Mutating an antibody Fv against a bacterial nucleotidyl transferase domain

The surface this antibody covers runs from an acidic loop, across a stretch of beta strand, to helices bearing arginines and aromatic side chains. It belongs to a bacterial polymerase nucleotidyl transferase domain-containing protein, and the sequence here may be just one domain of it. Every structure and outcome below is computed rather than measured.

Target: MKLSREEEIWLRAYCDELKKQLPGQIDRLSVFGSKARGKTHLESDLDILVIINSENASQKREARRIGYFLAADGKVIPSIIAYSRQEWDRRKSSGSSFRRAVERDEVRIL

Starting Fv: VH: EVQLVESGGGLVQPGGSLRLSCAASGLTVSYHSMSWVRQAPGKGLEWVSVFTKEGTTYNADSVKGRFTISRDNSKNTLYLQMNSLRAEDTAVYYCARGPRHRPLIVWGQGTTVTVSS VL: DIQMTQSPSSLSASVGDRVTITCRASQSIDDDLNWYQQKPGKAPKLLIYAADILYSGVPSRFSGSGSGTDFTLTISSLQPEDFAIYYCQESSVESPRLTFGPGTKVDIK

Here is the predicted structure of the unmutated complex.
Amino acid sequence: MKLSREEEIWLRAYCDELKKQLPGQIDRLSVFGSKARGKTHLESDLDILVIINSENASQKREARRIGYFLAADGKVIPSIIAYSRQEWDRRKSSGSSFRRAVERDEVRIL
Amino acid sequence: EVQLVESGGGLVQPGGSLRLSCAASGLTVSYHSMSWVRQAPGKGLEWVSVFTKEGTTYNADSVKGRFTISRDNSKNTLYLQMNSLRAEDTAVYYCARGPRHRPLIVWGQGTTVTVSS
Amino acid sequence: DIQMTQSPSSLSASVGDRVTITCRASQSIDDDLNWYQQKPGKAPKLLIYAADILYSGVPSRFSGSGSGTDFTLTISSLQPEDFAIYYCQESSVESPRLTFGPGTKVDIK
Repeated sequence: MKLSREEEIWLRAYCDELKKQLPGQIDRLSVFGSKARGKTHLESDLDILVIINSENASQKREARRIGYFLAADGKVIPSIIAYSRQEWDRRKSSGSSFRRAVERDEVRIL
Repeated sequence: EVQLVESGGGLVQPGGSLRLSCAASGLTVSYHSMSWVRQAPGKGLEWVSVFTKEGTTYNADSVKGRFTISRDNSKNTLYLQMNSLRAEDTAVYYCARGPRHRPLIVWGQGTTVTVSS
Repeated sequence: DIQMTQSPSSLSASVGDRVTITCRASQSIDDDLNWYQQKPGKAPKLLIYAADILYSGVPSRFSGSGSGTDFTLTISSLQPEDFAIYYCQESSVESPRLTFGPGTKVDIK
């Protein structure tokens, strides 16, 4: 995994705010894609996966909003994909190619 | 400043061919997924094709077999080769940046293709 | 393939009105829905992504709601600059397609 200094700062802040605002609700926080593989450029997306324990759509939306709010100054441009545990599990049983690609390359942060 | 500028539109007869170009500045096309979206006169938006940042291409069923998306990284340019053109291909063609899960946040101004006898 | 529909196809409204536009997907797309505004002769602009997240710089009178198959764009108090065509668009990671709804035209009354 290779991140810029600004991306490392954002990721730490995101992790801390998720724990503070959504305690006990985060099943997984991962980086995936080119930044996780270490084959990346400054313009590459910072691809983030968040899996929420709750099936409550408002908590899934809040997890994404926290990350985008922390990136509002434009120094980091994350792409945050959030699923409930059930939504993520459905993608395993359906044979999702997206899920398989993420699991191949992801770096777990939480 | 990020800009996408389309060119290559014009008038062509049915069965003809055109190649559209999308020149990028302020972004590097090879690091992003890039799409073509068209809009026929008085009609809605229709996605046409995508060149993913992973190097895979996909086309809408309406253009499959006739249109080919490509890029030239040395020129920082996305292309749409349009063959066997039909009247229903008449539209403004936009190029846009965005991965499949992300919205299309950067759009060009469009180039007009008219297919008419 | 996912089919997108919008309702109404057009509406006329006065400045200050509350406007509601709906979008329906033929199958669940979770919250992978975006809303765009397009003015005549211009490229579309993003308003809302992920069903209800307001894009940077978009006025707070715009809001989105919904998940699964039914989605709503609301303009709480219509302004003169809001007369445009509004499109929903699905962006599911499971499909390479980016299907747009047919659009809703909002005209001045």

HC and LC mark the antibody's heavy and light chains, each numbered sequentially. Every step mutates the best design so far, called the reference, and is compared with it.

1. Would a variant with H to Y at HC position 32 and E to D at LC position 94 be predicted to bind better or worse? Result: Worse than the reference. HC H32, in CDR-H1, rests against target E43 and hydrogen bonds to it. LC E94, in CDR-L3, forms a salt bridge with target R91 and a hydrogen bond with target S96. The variant cannot be placed reliably, so its contacts are unknown. Aspartate may be too short to reach those partners, but either mutation could be responsible.

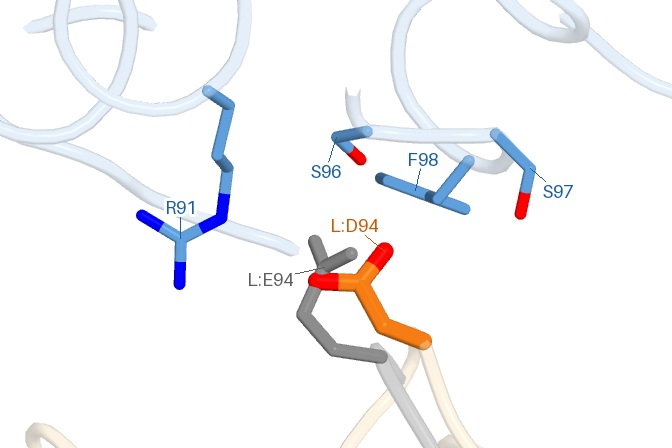
E to D at LC position 94, overlaid on the earlier pose near target R91, S96 and F98, with the old side chain gray, the new one orange and target residues blue. Only one of the repeated predictions is pictured each time, with dashes for its possible hydrogen bonds; a bond that most other predictions lack is treated as absent in the text.

2. Do K to L at HC position 53 and E to Y at LC position 94 push the predicted affinity up or down? Result: Down. HC K53, in CDR-H2, pairs with target D45 and D47, while LC E94 pairs with target R91. Both replacements are uncharged, and the model finds no convincing binding mode. Lost charge pairing is a plausible cause, though the two effects cannot be separated.

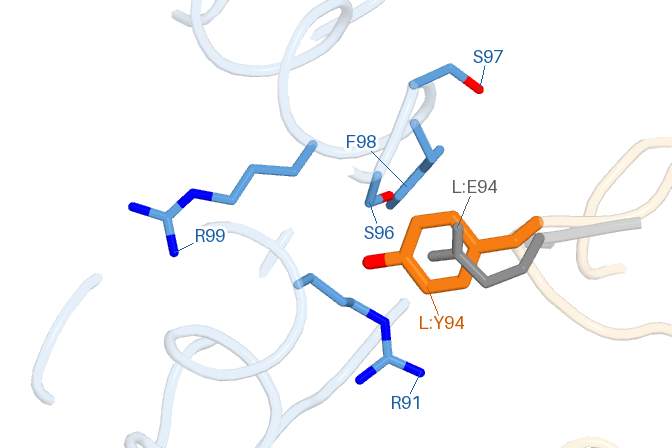
E to Y at LC position 94, overlaid on the earlier pose near target R91, S96, F98 and R99.

3. Do T to D at HC position 28 and D to Y at LC position 30 weaken or strengthen modelled binding? Result: They weaken it. HC T28, in CDR-H1, hydrogen bonds to target E43 through both backbone and side chain. LC D30, in CDR-L1, forms salt bridges with target R90 and R91, despite lying near target E87. The variant's placement is uncertain. One mutation would put an acid beside an acid and the other removes a partner for arginines, so either might hurt.

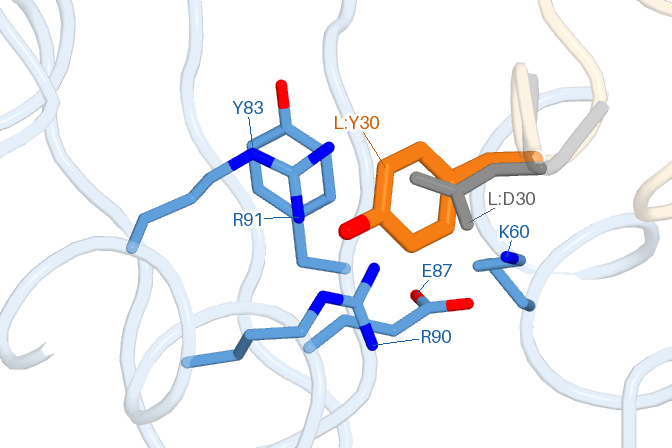
D to Y at LC position 30, overlaid on the earlier pose near target K60, E87, R90 and R91.

4. Are P to V at HC position 99 and S to N at LC position 92 expected to make the binder stickier? Result: Yes, stickier. Neither original residue, in CDR-H3 and CDR-L3 respectively, touches the target consistently. HC V99 now grazes target D45, and LC N92 still has no regular partner. Elsewhere, LC D30 trades its salt bridge with target R91 for one with K60, and LC D32 gains one with target R64. The benefit may come indirectly from the loops settling differently, and neither mutation can claim it alone. Both are carried forward in the new reference.

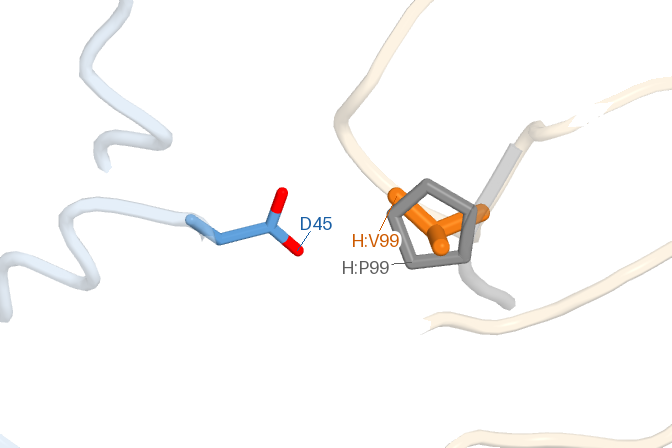
P to V at HC position 99, beside target D45.

5. Imagine a version that differs from the reference only by S to R at LC position 56. How would its predicted affinity compare? Result: Comparable, roughly unchanged. LC S56, in CDR-L2, has no lasting contact with the target. The longer arginine brushes target A72, D73 and G74 but forms no salt bridge, which probably explains why it adds little. Serine stays.

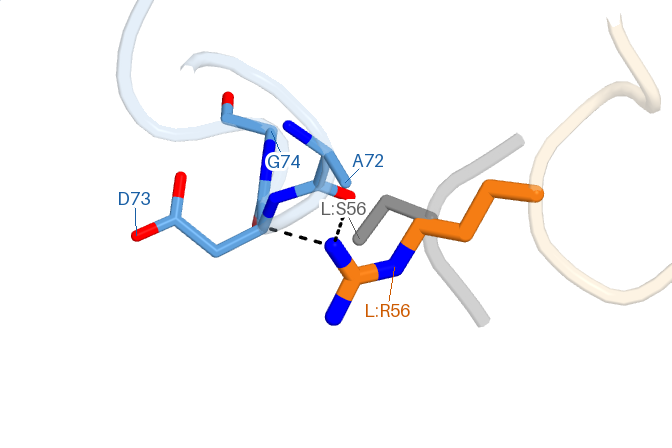
S to R at LC position 56, near target A72, D73 and G74.

6. Would D to N at LC position 52 give better or worse predicted binding? Result: Neither; about the same. LC D52, in CDR-L2, forms a salt bridge with target R65, whereas neutral asparagine only skims that residue. The pair seems dispensable, perhaps because water competes for exposed charges. The reference is unchanged.

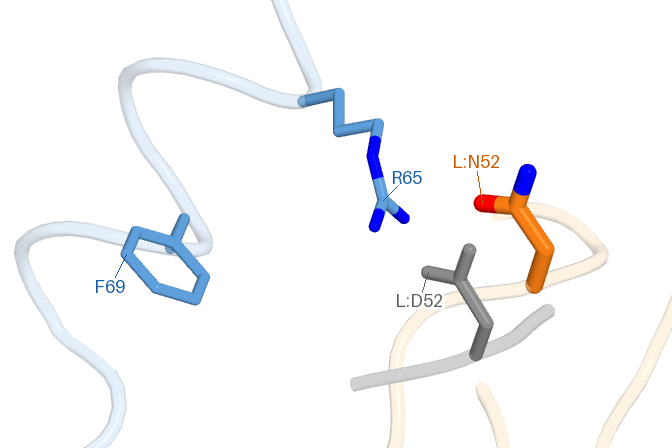
D to N at LC position 52, near target R65 and F69.

7. Does H to Y at HC position 32, on its own, push the computed affinity up or down? Result: Down. Histidine lies against target E43 in the reference. Tyrosine keeps that contact and adds a hydrogen bond to the E43 backbone, so the contacts do not explain the drop. The larger ring may fit less comfortably. It may also have contributed in step 1, which leaves the effect of LC D94 unresolved.

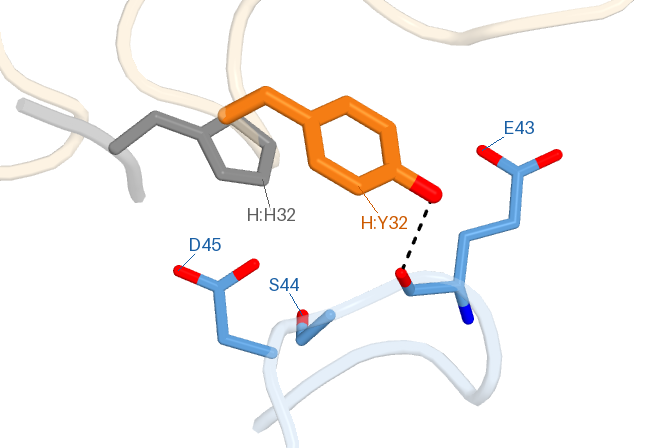
H to Y at HC position 32, beside target E43, S44 and D45.

8. Do Y to T at HC position 31 and V to H at HC position 99 weaken or strengthen predicted binding? Result: They weaken it. In CDR-H1, threonine still leans on target H41 as tyrosine does, though it has less surface to offer. HC H99 loses valine's light touch on target D45. HC H101 gains a backbone hydrogen bond to target S79 and HC R102 settles against target D45, while LC D52 loses its salt bridge with target R65. Poorer packing at either mutated position could be the cause.

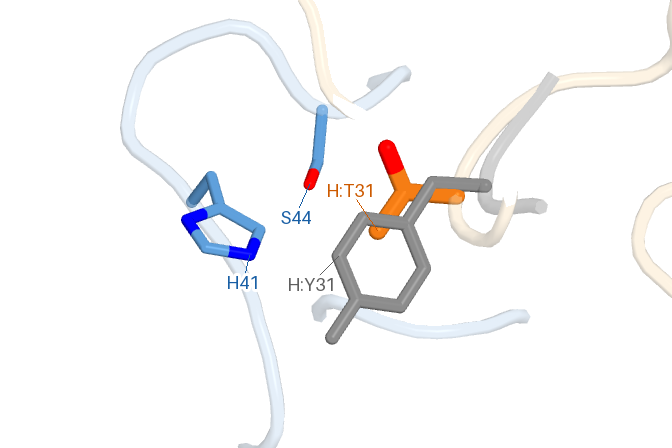
Y to T at HC position 31, near target H41 and S44.

9. Is L to P at HC position 27 expected to make the binder stickier? Result: No, less sticky. HC L27, in CDR-H1, only just reaches target E43, and proline loses even that. HC H32 gains a hydrogen bond to the target E43 backbone, but salt bridges disappear between HC R97 and target D45 and between LC D30 and target K60. Proline restricts the backbone, so it may reshape the loop and shift the whole Fv.

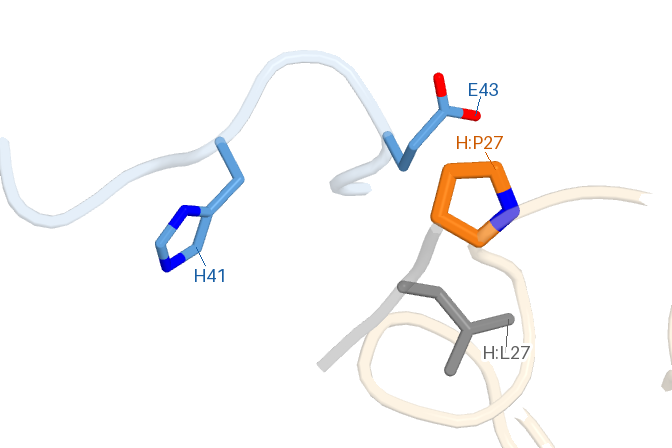
L to P at HC position 27, near target H41 and E43.

10. Picture the reference with only R to V at HC position 97. How would its modelled affinity compare? Result: Far lower than the reference. HC R97, at the base of CDR-H3, forms a salt bridge with target D45. Valine has neither the reach nor the charge to replace it, and no dependable pose emerges. This single mutation suggests that the arginine anchors the interface, and it may support the loop's shape too.

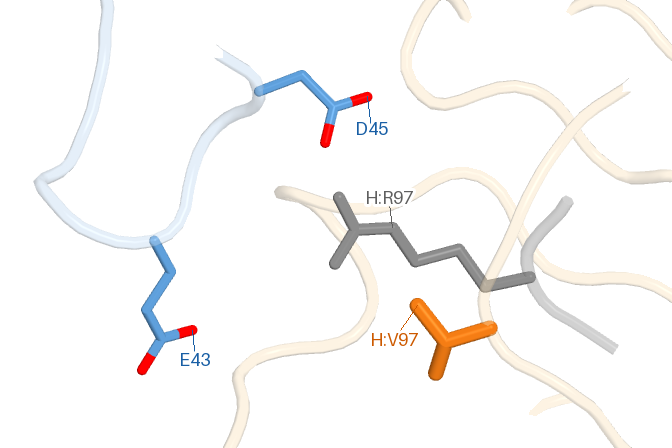
R to V at HC position 97, near target E43 and D45.

11. Would V to L at LC position 93 be predicted to bind better or worse? Result: Neither; about the same. In CDR-L3, valine makes glancing contact with target Y83, while leucine nestles against target I81. Either hydrophobic side chain appears to suit this nonpolar patch of strand. Valine is retained.

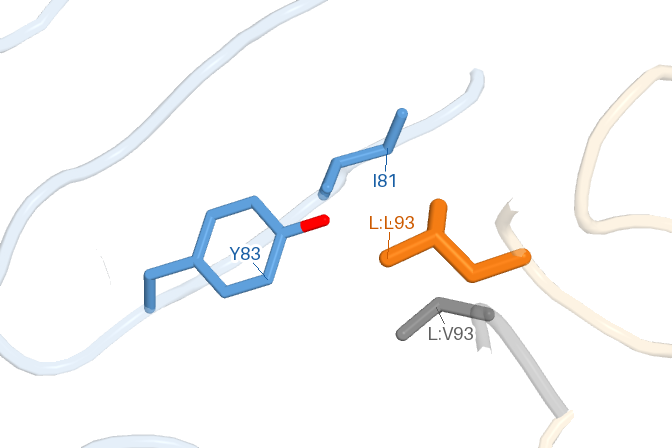
V to L at LC position 93, near target I81 and Y83.

12. Does R to W at HC position 100 move the predicted affinity up or down? Result: Down. HC R100, in CDR-H3, just touches target F98, and tryptophan finds no stable contact. HC R102 gains packing against target D45 and a salt bridge with D47, so the contacts alone give no clear reason. A bulky, neutral ring may suit this loop poorly when target acids lie nearby.

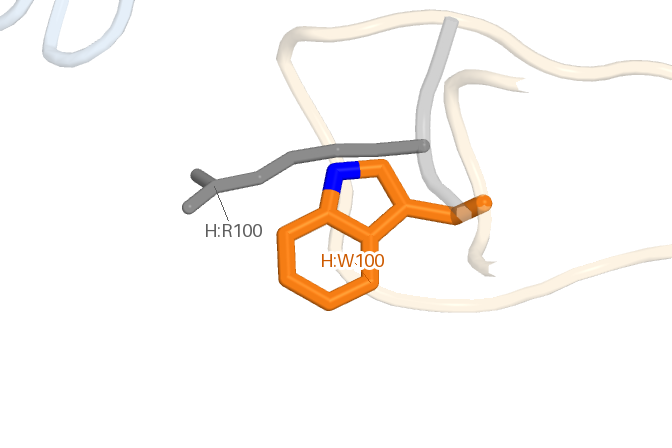
R to W at HC position 100, with the old binder overlaid on the new pose and no target residue close enough to draw.

13. Do D to N at LC position 30 and A to L at LC position 50 weaken or strengthen computed binding? Result: They weaken it. LC N30 gives up aspartate's salt bridge with target K60. In CDR-L2, alanine sits against target Y68, and leucine extends that contact to target R64. The salt bridge between HC R97 and target D45 also vanishes. The missing charge could be responsible, or the bigger side chain could be nudging the Fv out of place.

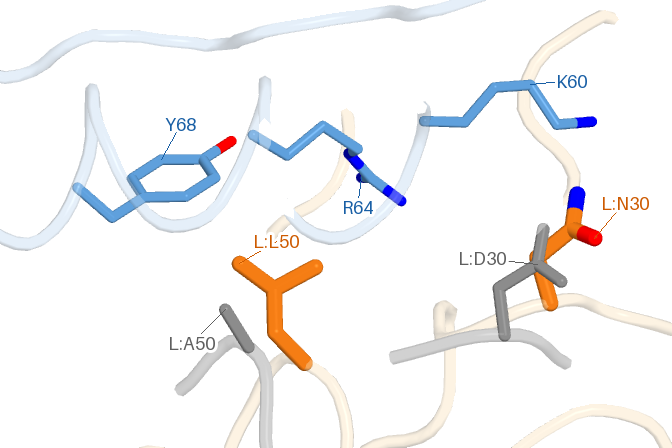
A to L at LC position 50 and D to N at LC position 30, near target K60, R64 and Y68.

14. Is D to N at LC position 31 predicted to make the binder stickier? Result: No, about equally sticky. In CDR-L1, both side chains lie against target R61. Asparagine replaces the salt bridge to target R64 with a hydrogen bond, and HC R100 gains contact with target S79. A neutral polar partner seems sufficient here. Aspartate stays.

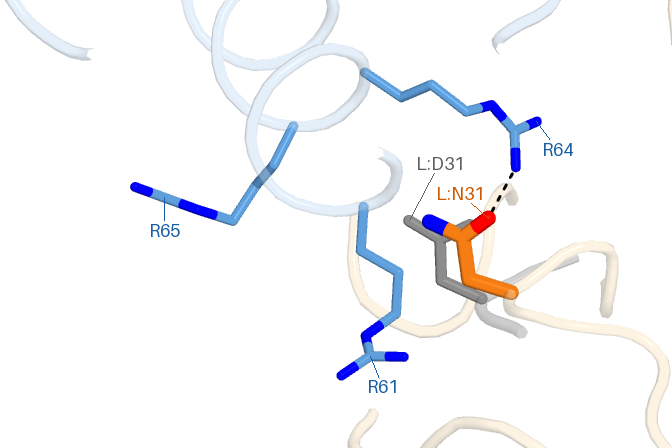
D to N at LC position 31, near target R61, R64 and R65.

15. Consider a version that differs only by P to R at HC position 103. How would its predicted affinity compare? Result: Far higher than the reference. Proline, in CDR-H3, has no persistent target contact, whereas arginine hydrogen bonds to the backbone of target P78. HC V99 now packs against target I77, and HC R100 against target D47. These gains come with HC H101 leaving target I81 and HC R102 approaching the like-charged target R64. The new bond and a freer backbone probably help the loop seat itself. This variant becomes the reference.

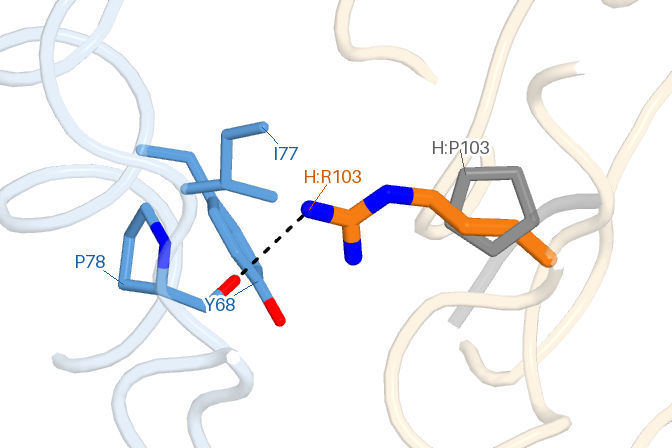
P to R at HC position 103, near target Y68, I77 and P78.

The best design overall is the one from step 15. It carries P to V at HC position 99, P to R at HC position 103 and S to N at LC position 92. Its interface is modelled with confidence, and its predicted binding is far better than that of the starting Fv.

Final Fv: VH: EVQLVESGGGLVQPGGSLRLSCAASGLTVSYHSMSWVRQAPGKGLEWVSVFTKEGTTYNADSVKGRFTISRDNSKNTLYLQMNSLRAEDTAVYYCARGVRHRRLIVWGQGTTVTVSS VL: DIQMTQSPSSLSASVGDRVTITCRASQSIDDDLNWYQQKPGKAPKLLIYAADILYSGVPSRFSGSGSGTDFTLTISSLQPEDFAIYYCQESNVESPRLTFGPGTKVDIK

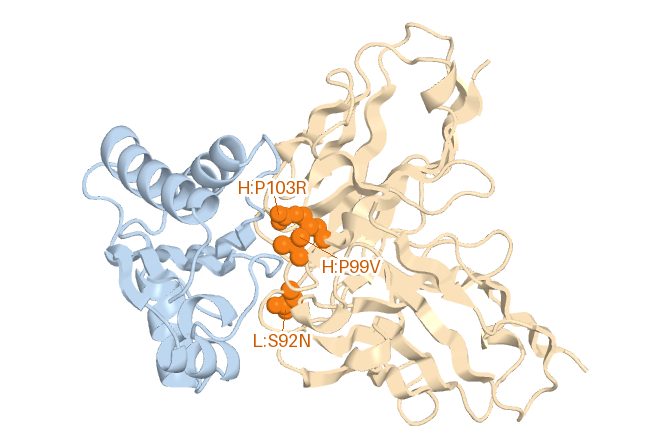
The whole final complex, with the target pale blue, the binder pale orange and side chains that differ from the start as orange spheres.

So what does this target want? The predictions favor positive side chains facing target D45 and D47, supplied by HC R97, K53 and R100, with the clearest evidence for R97. They also favor a CDR-H3 that hydrogen bonds to the target's strand backbone, as HC R103 does at P78 and HC R102 at I80. Around target H41 and E43, the preferred set remains HC T28 as a hydrogen bond partner, with HC Y31 and H32 for packing.

On the light chain, acids at LC positions 30, 31, 32, 52 and 94 meet the target's basic residues. Positions 31 and 52 each tolerate asparagine, while 30 and 94 are changed only in paired mutations, so keeping them acidic is the cautious choice. LC Y49, A50 and I53 cover target Y68 with nonpolar surface, and LC position 93 accepts valine or leucine near target I81.

The predictions argue against valine at HC position 97, proline at HC 27 or 103, tyrosine at HC 32 and tryptophan at HC 100. An added contact is not enough if the rest of the interface fits less well.